# Fitting an antibody to the RecR Toprim domain

How can a binder cover leucine, alanine and proline when charged side chains and polar backbone groups lie right beside them? That is the problem posed by this largely helical site on the Toprim domain of recombination protein RecR from Acidothermus cellulolyticus.

Target sequence: TVLCVVEEPKDVVAIEKTREFHGRYHVLGGAISPIDGIGPDDLRIRELLQRLADGTVKELILATDPNLEGEATATYLARLVKPLGVRVTRLASGLP

Starting antibody Fv: VH: EVTLKESGPALVKPTQTLTLTCTFSGFSLSTTGLAVGWIRQPPGKALEWLANIYYNDDKYYNPSLKNRLTISKDTSKNQVVLTMTNMDPVDTATYYCARVIVMALDVWGQGTMVTVSS VL: DIQMTQSPSSLSASVGDRVTITCLASEDIIILLAWYQQKPGKAPKLLIYAADNLESGVPSRFSGSGSGTDYTLTISSLQPEDFATYYCQQRYDESMTFGGGTKVEIK

The predicted pose of the binder on its target:
């Protein structure tokens, strides 16, 4: 299975509108933002890891926003999840 | 049924290179997400992780031993090979291979005892 | 590197006792922790993964809990076959670091 990680519920709607993705979603509830004081522990990362625990998710698509906060979040998650053997890809559709 | 078995020399002299082979069945390293790891345990002491190799050839090594370890795989033969250079008596241990899944080492081999002495 | 401090290093208990073993990580490992049981002369056996998920075939008297840096393995009613050494193990930092082990002995 493929799991697509997004920041907010509205992002699910946006990706569904493309009709190009048929997997499941994980909503983080935000993005890492040092300025706003939002760190990894403020996001639903524990819940993400629990979803990965049974090994049924083979690929994680990081679809956080293409901005500083979204890229920081994607980098953090990739470093966390890649060593667990899950294939990690960054959604390449956004501009930095 | 998933099984793994370690093979290699029982005795190695100091400074020699140890080569261990893990032969497994019941799964394949062509399967996304799977890996094989090596763990050792000196007599009466704790477990120490050595290295993992994944289906996609990603490799992870214990940082304290990284310069002495090489891990490789032959997917068609269901084998993983660990090489450890410059062996010393303190490396005397039981060496295990195990299947690595997302969160843990779920199936272990029986282990093979390697003694390093003159 | 993440250090895993396991306590106690050994304990004596009677059949039927509730046993608690703790594992402290030097930094937040976000549930990336497993527990193993090892009997003398045998390979370790996976008990719990992702802090609190019981491996298939493991008796329900075993349970795990914790988050962040503090993790606990509990055996609710110790059985004769549970006398063994128990190890925790993290996999947060690209490594798989084991705790020092807890030997559970018959009283």
């Amino acid at each position: 299975t493929v799991l697509c990680v997004v920041e907010e519920p509205k992002d699910v709607v946006a990706i569904e509108k493309t009709r190009e993705f048929h997997g499941r979603y994980h909503v983080l509830g935000g993005a890492i933002s040092p300025i706003d004081g939002i760190g990894p522990d403020d996001l639903r990362i524990r819940e993400l890891l629990q979803r990965l625990a049974d090994g049924t998710v083979k690929e994680l698509i990081l679809a956080t926003d293409p901005n500083l906060e979204g890229e920081a979040t994607a980098t953090y998650l990739a470093r966390l999840v890649k060593p667990l053997g899950v294939r990690v890809t960054r959604l390449a559709s956004g501009l930095p | 049924e998933v099984t793994l078995k370690e093979s290699g020399p029982a005795l190695v002299k100091p400074t020699q290179t140890l080569t261990l082979t893990c032969t497994f069945s019941g799964f394949s390293l062509s399967t996304t997400g799977l890996a094989v790891g090596w763990i050792r345990q000196p007599p009466g002491k704790a477990l120490e992780w050595l290295a993992n190799i994944y289906y996609n050839d990603d490799k992870y090594y214990n940082p304290s031993l990284k310069n002495r370890l090489t891990i490789s795989k032959d997917t068609s033969k269901n084998q993983v090979v660990l090489t450890m250079t410059n062996m010393d008596p303190v490396d005397t241990a039981t060496y295990y291979c195990a299947r690595v899944i997302v969160m843990a080492l779920d199936v272990w081999g029986q282990g093979t005892m390697v003694t390093v002495s003159s | 590197d993440i250090q895993m401090t396991q306590s106690p290093s050994s304990l004596s208990a009677s059949v039927g006792d509730r046993v608690t073993i703790t594992c402290l990580a030097s930094e937040d490992i976000i549930i990336l922790l497993a527990w193993y049981q090892q009997k003398p002369g045998k390979a370790p056996k996976l008990l719990i993964y992702a802090a609190d998920n019981l491996e298939s075939g493991v008796p329900s008297r075993f349970s795990g809990s914790g988050s962040g840096t503090d993790y606990t393995l509990t055996i609710s009613s110790l059985q004769p076959e549970d006398f063994a050494t128990y190890y925790c193990q993290q996999r947060y930092d690209e490594s798989m670091t084991f705790g020092g082990g807890t030997k559970v002995e018959i009283k």

Every structure and every effect on binding here is a computational judgement, not a measurement. Binder residues carry H: or L: for the heavy or light chain, while target residues have no prefix. Numbering is sequential along each chain. Each step alters the incumbent, the best design so far.

## Step 1

H:Thr32 and H:Tyr55 graze the target near Arg87, while H:Tyr60 and L:Glu94 rest against Pro83. What follows from H:Thr32Ser, H:Tyr55Trp, H:Tyr60Arg and L:Glu94Thr together?

Prediction: The modelled interface deteriorates sharply, and the antibody cannot be placed reliably. Disturbed packing around Pro83 is one possible cause, but no substitution is isolated.

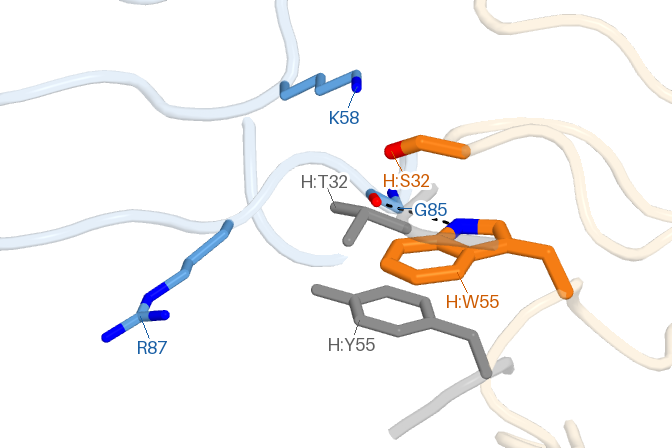
H:Thr32Ser and H:Tyr55Trp near Lys58, Gly85 and Arg87, with old side chains gray, new ones orange and target residues blue. Throughout, dashed lines are the polar contacts of just the one model drawn; the text counts only contacts that most of the models share.

## Step 2

H:Val102, in CDR-H3, lies against Leu52 and Leu84. What does H:Val102Asn do?

Prediction: The modelled interface deteriorates greatly, leaving no dependable pose. Asparagine is close to valine in size, so the likely cost is burying a polar amide against leucine side chains that cannot hydrogen-bond to it.

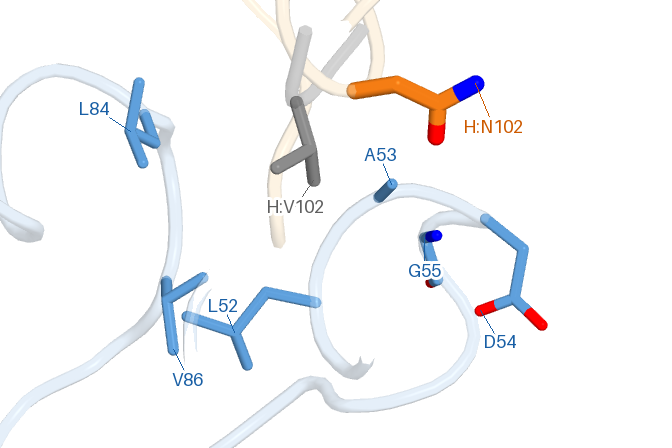
H:Val102Asn with Leu52, Ala53 and Leu84.

## Step 3

H:Tyr54 and L:Arg91 both hydrogen-bond to the Pro83 backbone, L:Glu94 touches that proline, and H:Thr32 skims Lys58 and Arg87. How do H:Thr32Val, H:Tyr54Phe, L:Arg91Tyr and L:Glu94Asp fare together?

Prediction: The modelled interface deteriorates severely, and its geometry becomes uncertain. Both donors to Pro83 are replaced at once, so this step cannot tell whether either matters.

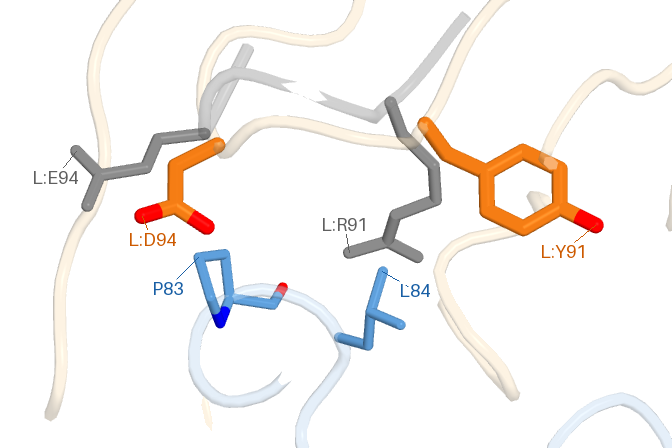
L:Arg91Tyr and L:Glu94Asp beside Pro83 and Leu84, overlaid on the incumbent's pose.

## Step 4

In CDR-L1, L:Ile31 contacts Leu49 and Gln50. How does the site respond to L:Ile31Glu?

Prediction: There is a large deterioration in the modelled interface, with no trustworthy placement. Glutamate probably makes a poor cover for Leu49, since its charge is costly to remove from water.

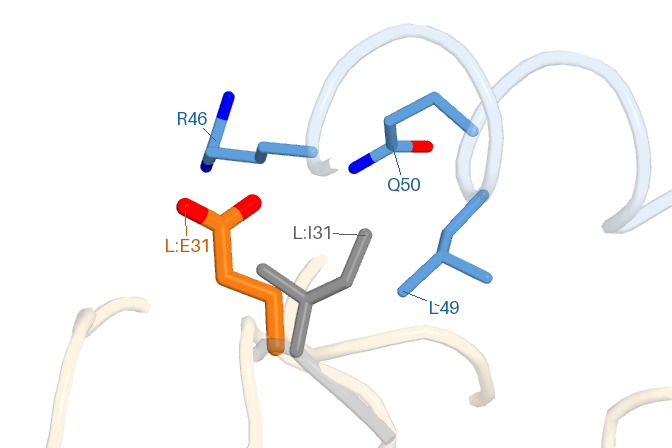
L:Ile31Glu with Arg46, Leu49 and Gln50, overlaid on the incumbent's pose.

## Step 5

H:Tyr60 and L:Arg91 meet Pro83, L:Ile31 covers Leu49, and the framework residue L:Tyr49 touches Ala53. What happens with H:Tyr60Arg, L:Ile31Asn, L:Tyr49Asp and L:Arg91Gly?

Prediction: The modelled interface deteriorates heavily, and no clear arrangement emerges. Three packing residues become polar or charged and a hydrogen-bond donor disappears, any of which could contribute.

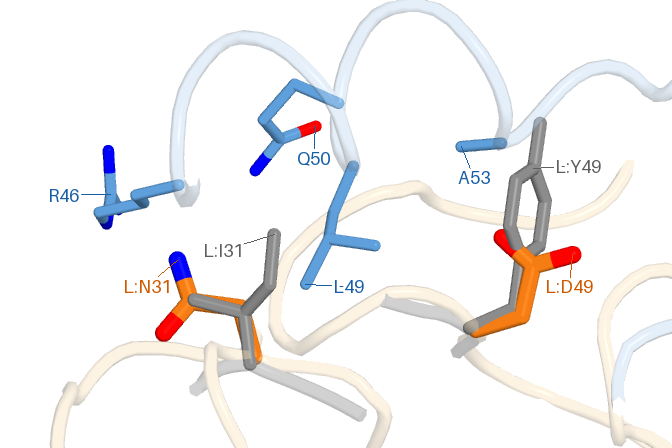
L:Ile31Asn and L:Tyr49Asp near Leu49, Gln50 and Ala53, overlaid on the incumbent's pose.

## Step 6

From CDR-L3, L:Arg91 bonds to the Pro83 backbone and lies along Leu84. What does L:Arg91Tyr do alone?

Prediction: The modelled interface deteriorates sharply, without a credible pose. Arginine pairs a flexible stem with a hydrogen-bonding tip, a geometry that a rigid ring probably cannot copy. This substitution could suffice to explain step 3.

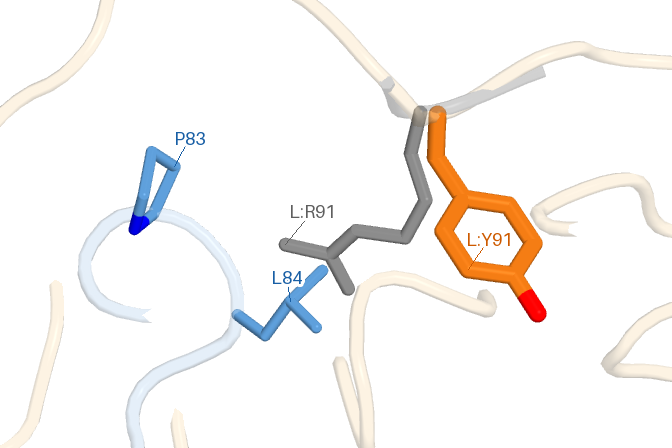
L:Arg91Tyr beside Pro83 and Leu84, overlaid on the incumbent's pose.

## Step 7

H:Gly33, in CDR-H1, only brushes Leu84 and Gly85. What comes of adding a side chain through H:Gly33Leu?

Prediction: The modelled interface deteriorates. The leucine reaches Lys58, but L:Arg91 loses its packing against Leu84. The added bulk may shift the antibody enough to trade a central contact for a peripheral one.

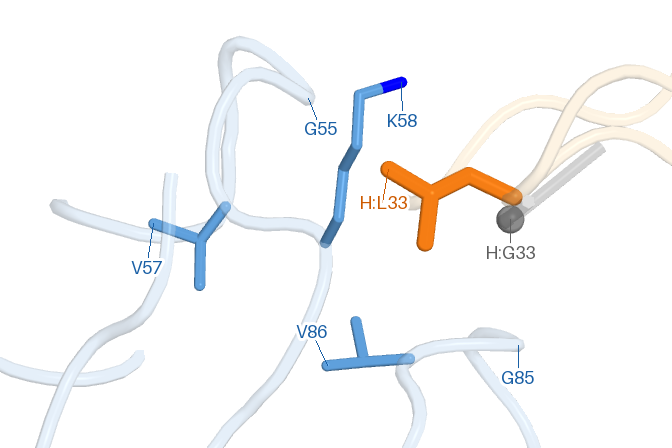
H:Gly33Leu with Lys58, Gly85 and Val86.

## Step 8

H:Tyr54 and L:Arg91 bond to Pro83, H:Val102 meets Leu52 and Leu84, and L:Asn53 grazes Gln50 and Ala53. Where do H:Tyr54Phe, H:Val102Glu, L:Asn53Lys and L:Arg91His lead?

Prediction: The modelled interface deteriorates greatly, and new contacts cannot be assigned. Steps 2 and 6 make the changes at H:Val102 and L:Arg91 plausible causes, though neither is isolated here.

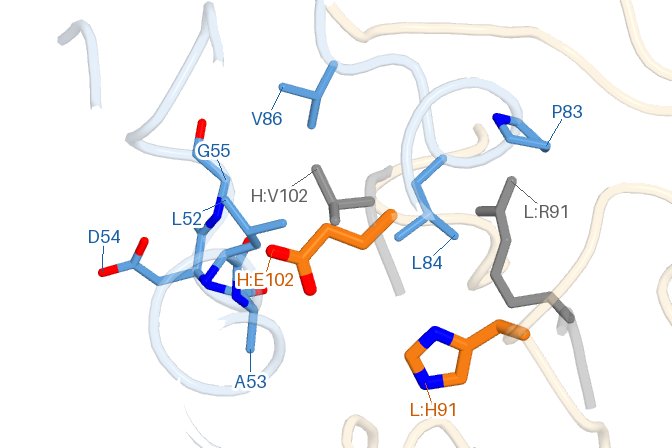
H:Val102Glu and L:Arg91His near Leu52, Pro83 and Leu84, overlaid on the incumbent's pose.

## Step 9

H:Thr32 of CDR-H1 lightly touches Lys58 and Arg87. What if H:Thr32Val exchanges its hydroxyl for a methyl?

Prediction: The modelled interface holds about level, and the starting design remains the incumbent. Valine just reaches Lys58, suggesting that the hydroxyl contributes little at this edge.

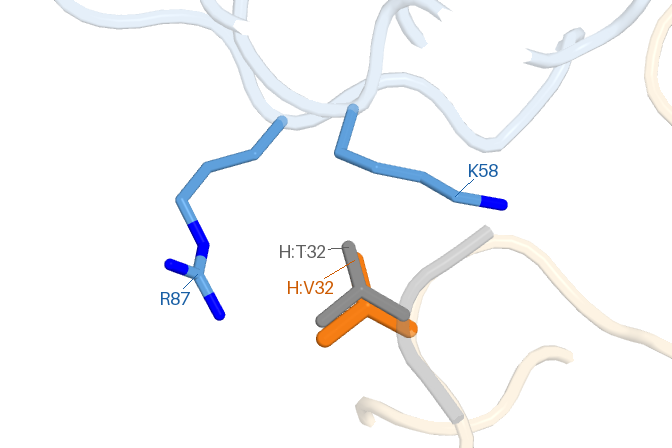
H:Thr32Val beside Lys58 and Arg87.

## Step 10

L:Asp93, in CDR-L3, makes no lasting contact with the target. What is the effect of L:Asp93Gly?

Prediction: The modelled interface improves, and this variant becomes the incumbent. Glycine brushes Arg79 and Pro83, while L:Glu94 stops packing against Pro83. These contacts do not explain the gain, though glycine's backbone freedom may let the loop settle more comfortably.

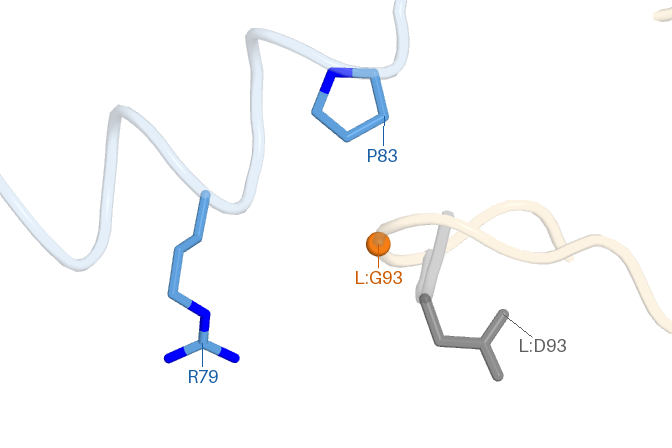
L:Asp93Gly with Arg79 and Pro83.

## Step 11

H:Tyr54, in CDR-H2, bonds to the Pro83 backbone and covers Leu84 and Gly85. How does H:Tyr54Phe fare by itself?

Prediction: The modelled interface is essentially unchanged, so the incumbent keeps tyrosine. Phenylalanine gives up the hydrogen bond but lies against Pro83, Leu84 and Gly85, while H:Thr32 loses contact with Lys58. The ring appears to matter more than its hydroxyl.

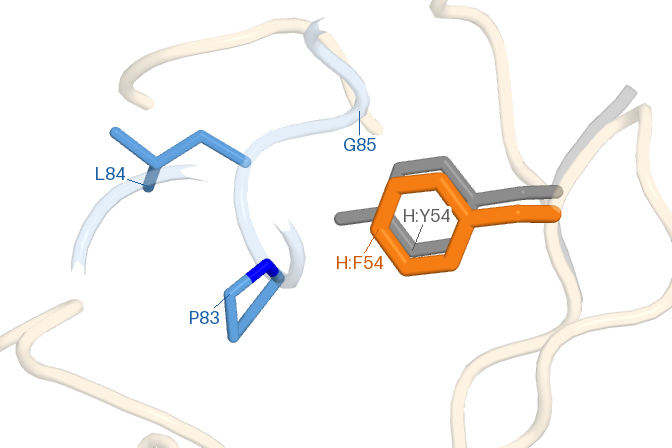
H:Tyr54Phe beside Pro83, Leu84 and Gly85.

## Step 12

L:Leu32 of CDR-L1 sits against Leu49 and Leu84. What does the larger side chain of L:Leu32Trp bring?

Prediction: The modelled interface deteriorates severely. Tryptophan keeps both contacts, adds Leu52 and Ala53, and bonds to the Leu49 backbone, and L:Asp28 gains a salt bridge to Arg46. However, H:Val102 loses Leu84 and H:Met103 loses Leu49. The indole may crowd out CDR-H3, so more contacts need not mean a better fit.

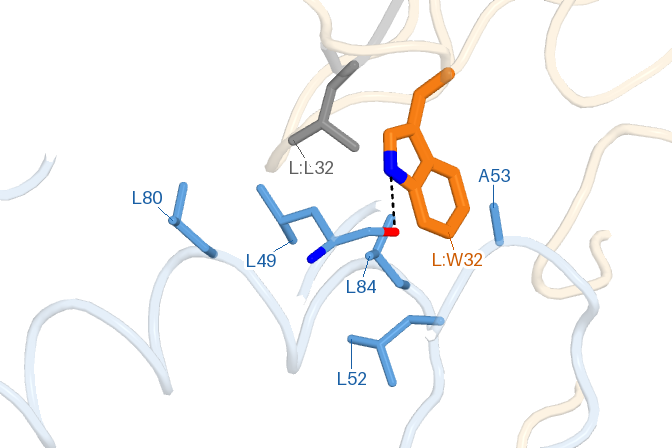
L:Leu32Trp among Leu49, Leu52, Ala53, Leu80 and Leu84.

## Step 13

In the incumbent, L:Asn53 of CDR-L2 has no consistent target partner. What results from L:Asn53His?

Prediction: Little changes in the modelled interface, and the substitution is not kept. Histidine reaches Ala53, but this contact seems too marginal to matter.

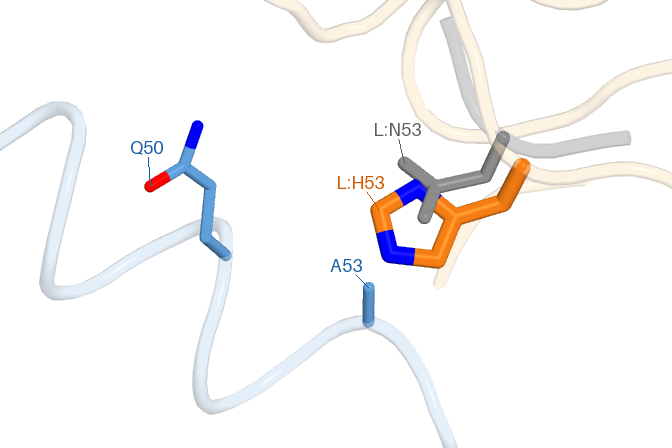
L:Asn53His near Gln50 and Ala53.

## Step 14

H:Tyr60, in CDR-H2, rests on Pro83. What does H:Tyr60Arg do on its own?

Prediction: The modelled interface deteriorates greatly. Arginine finds no stable partner, H:Tyr54 leaves Leu84, L:Ile30 leaves Arg46, and L:Tyr92 loses its hydrogen bond to Tyr76. New bonds from L:Ala50 and L:Asp52 to Gln50 do not compensate. Aromatic rings pack well against proline, and this one probably helps orient the antibody.

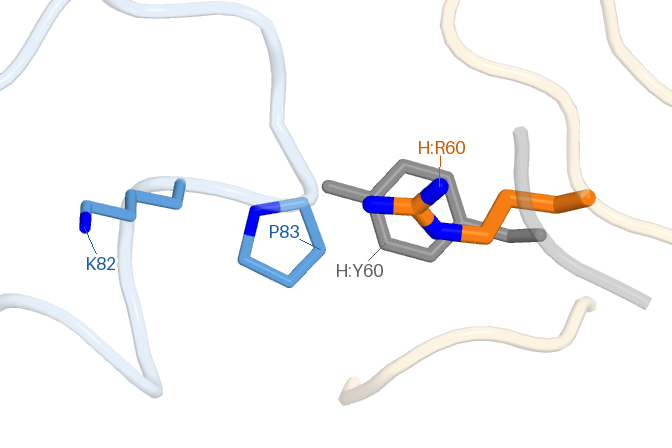
H:Tyr60Arg beside Lys82 and Pro83.

## Step 15

H:Gly33 and H:Tyr55 skim the target around Gly85, L:Leu32 meets Leu49 and Leu84, and L:Asp52 has no regular contact. What do H:Gly33Leu, H:Tyr55Trp, L:Leu32Ile and L:Asp52Ser do together?

Prediction: The modelled interface improves, and all four pass into the incumbent. In CDR-H2, H:Trp55 bonds to the Gly85 backbone and lies against Arg87. L:Ile32 contacts Leu49 and Leu80, while H:Leu33 and L:Ser52 make only glancing contact. Elsewhere, H:Val102 gains Ala53 and L:Tyr49 gains Asp54, but H:Met103 leaves Leu49 and Leu52, and L:Tyr92 loses its bond to Tyr76.

Tryptophan's broad ring and hydrogen-bond donor may suit this edge, but the credit belongs to the combination. H:Gly33Leu is unfavorable alone in step 7, so its cost may be outweighed here or may depend on its neighbors.

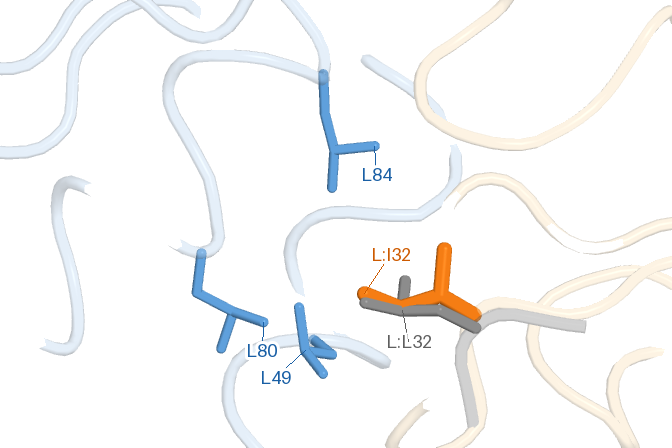
L:Leu32Ile with Leu49, Leu80 and Leu84.

## The resulting design

The best design overall: VH: EVTLKESGPALVKPTQTLTLTCTFSGFSLSTTLLAVGWIRQPPGKALEWLANIYWNDDKYYNPSLKNRLTISKDTSKNQVVLTMTNMDPVDTATYYCARVIVMALDVWGQGTMVTVSS VL: DIQMTQSPSSLSASVGDRVTITCLASEDIIIILAWYQQKPGKAPKLLIYAASNLESGVPSRFSGSGSGTDYTLTISSLQPEDFATYYCQQRYGESMTFGGGTKVEIK

It carries H:Gly33Leu, H:Tyr55Trp, L:Leu32Ile, L:Asp52Ser and L:Asp93Gly. Its modelled interface is greatly improved over the start and is predicted with confidence, although L:Asp28 sits near the like-charged Asp41.

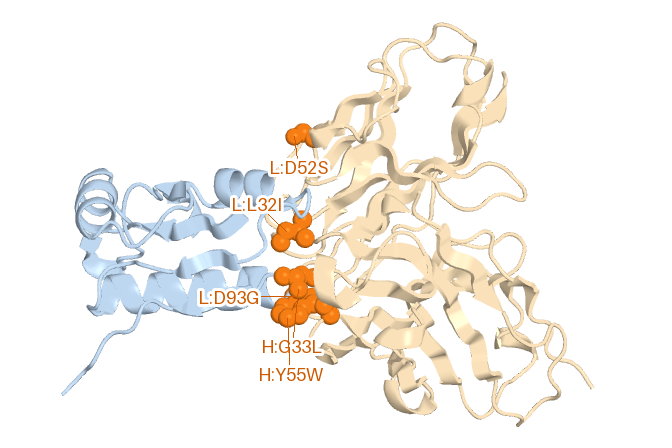
The final complex, with the target pale blue, the binder pale orange and side chains that differ from the start as orange spheres.

## What this target wants

The predictions favor moderately sized nonpolar side chains over the target's helices: H:Val102 against Ala53 and Leu84, L:Ile31 against Leu49, and leucine or isoleucine at L:32. Around Pro83 they favor the ring of H:Tyr60, tyrosine or phenylalanine at H:54, and L:Arg91 bonding to the backbone. Glycine is preferred to aspartate at L:93, and H:Trp55 beside Gly85 and Arg87 is favored as part of a combination.

The predictions are largely indifferent to the substitutions tried alone at H:32 and L:53. They argue against polar or charged groups facing the leucines, tryptophan at L:32, tyrosine at L:91 and arginine at H:60.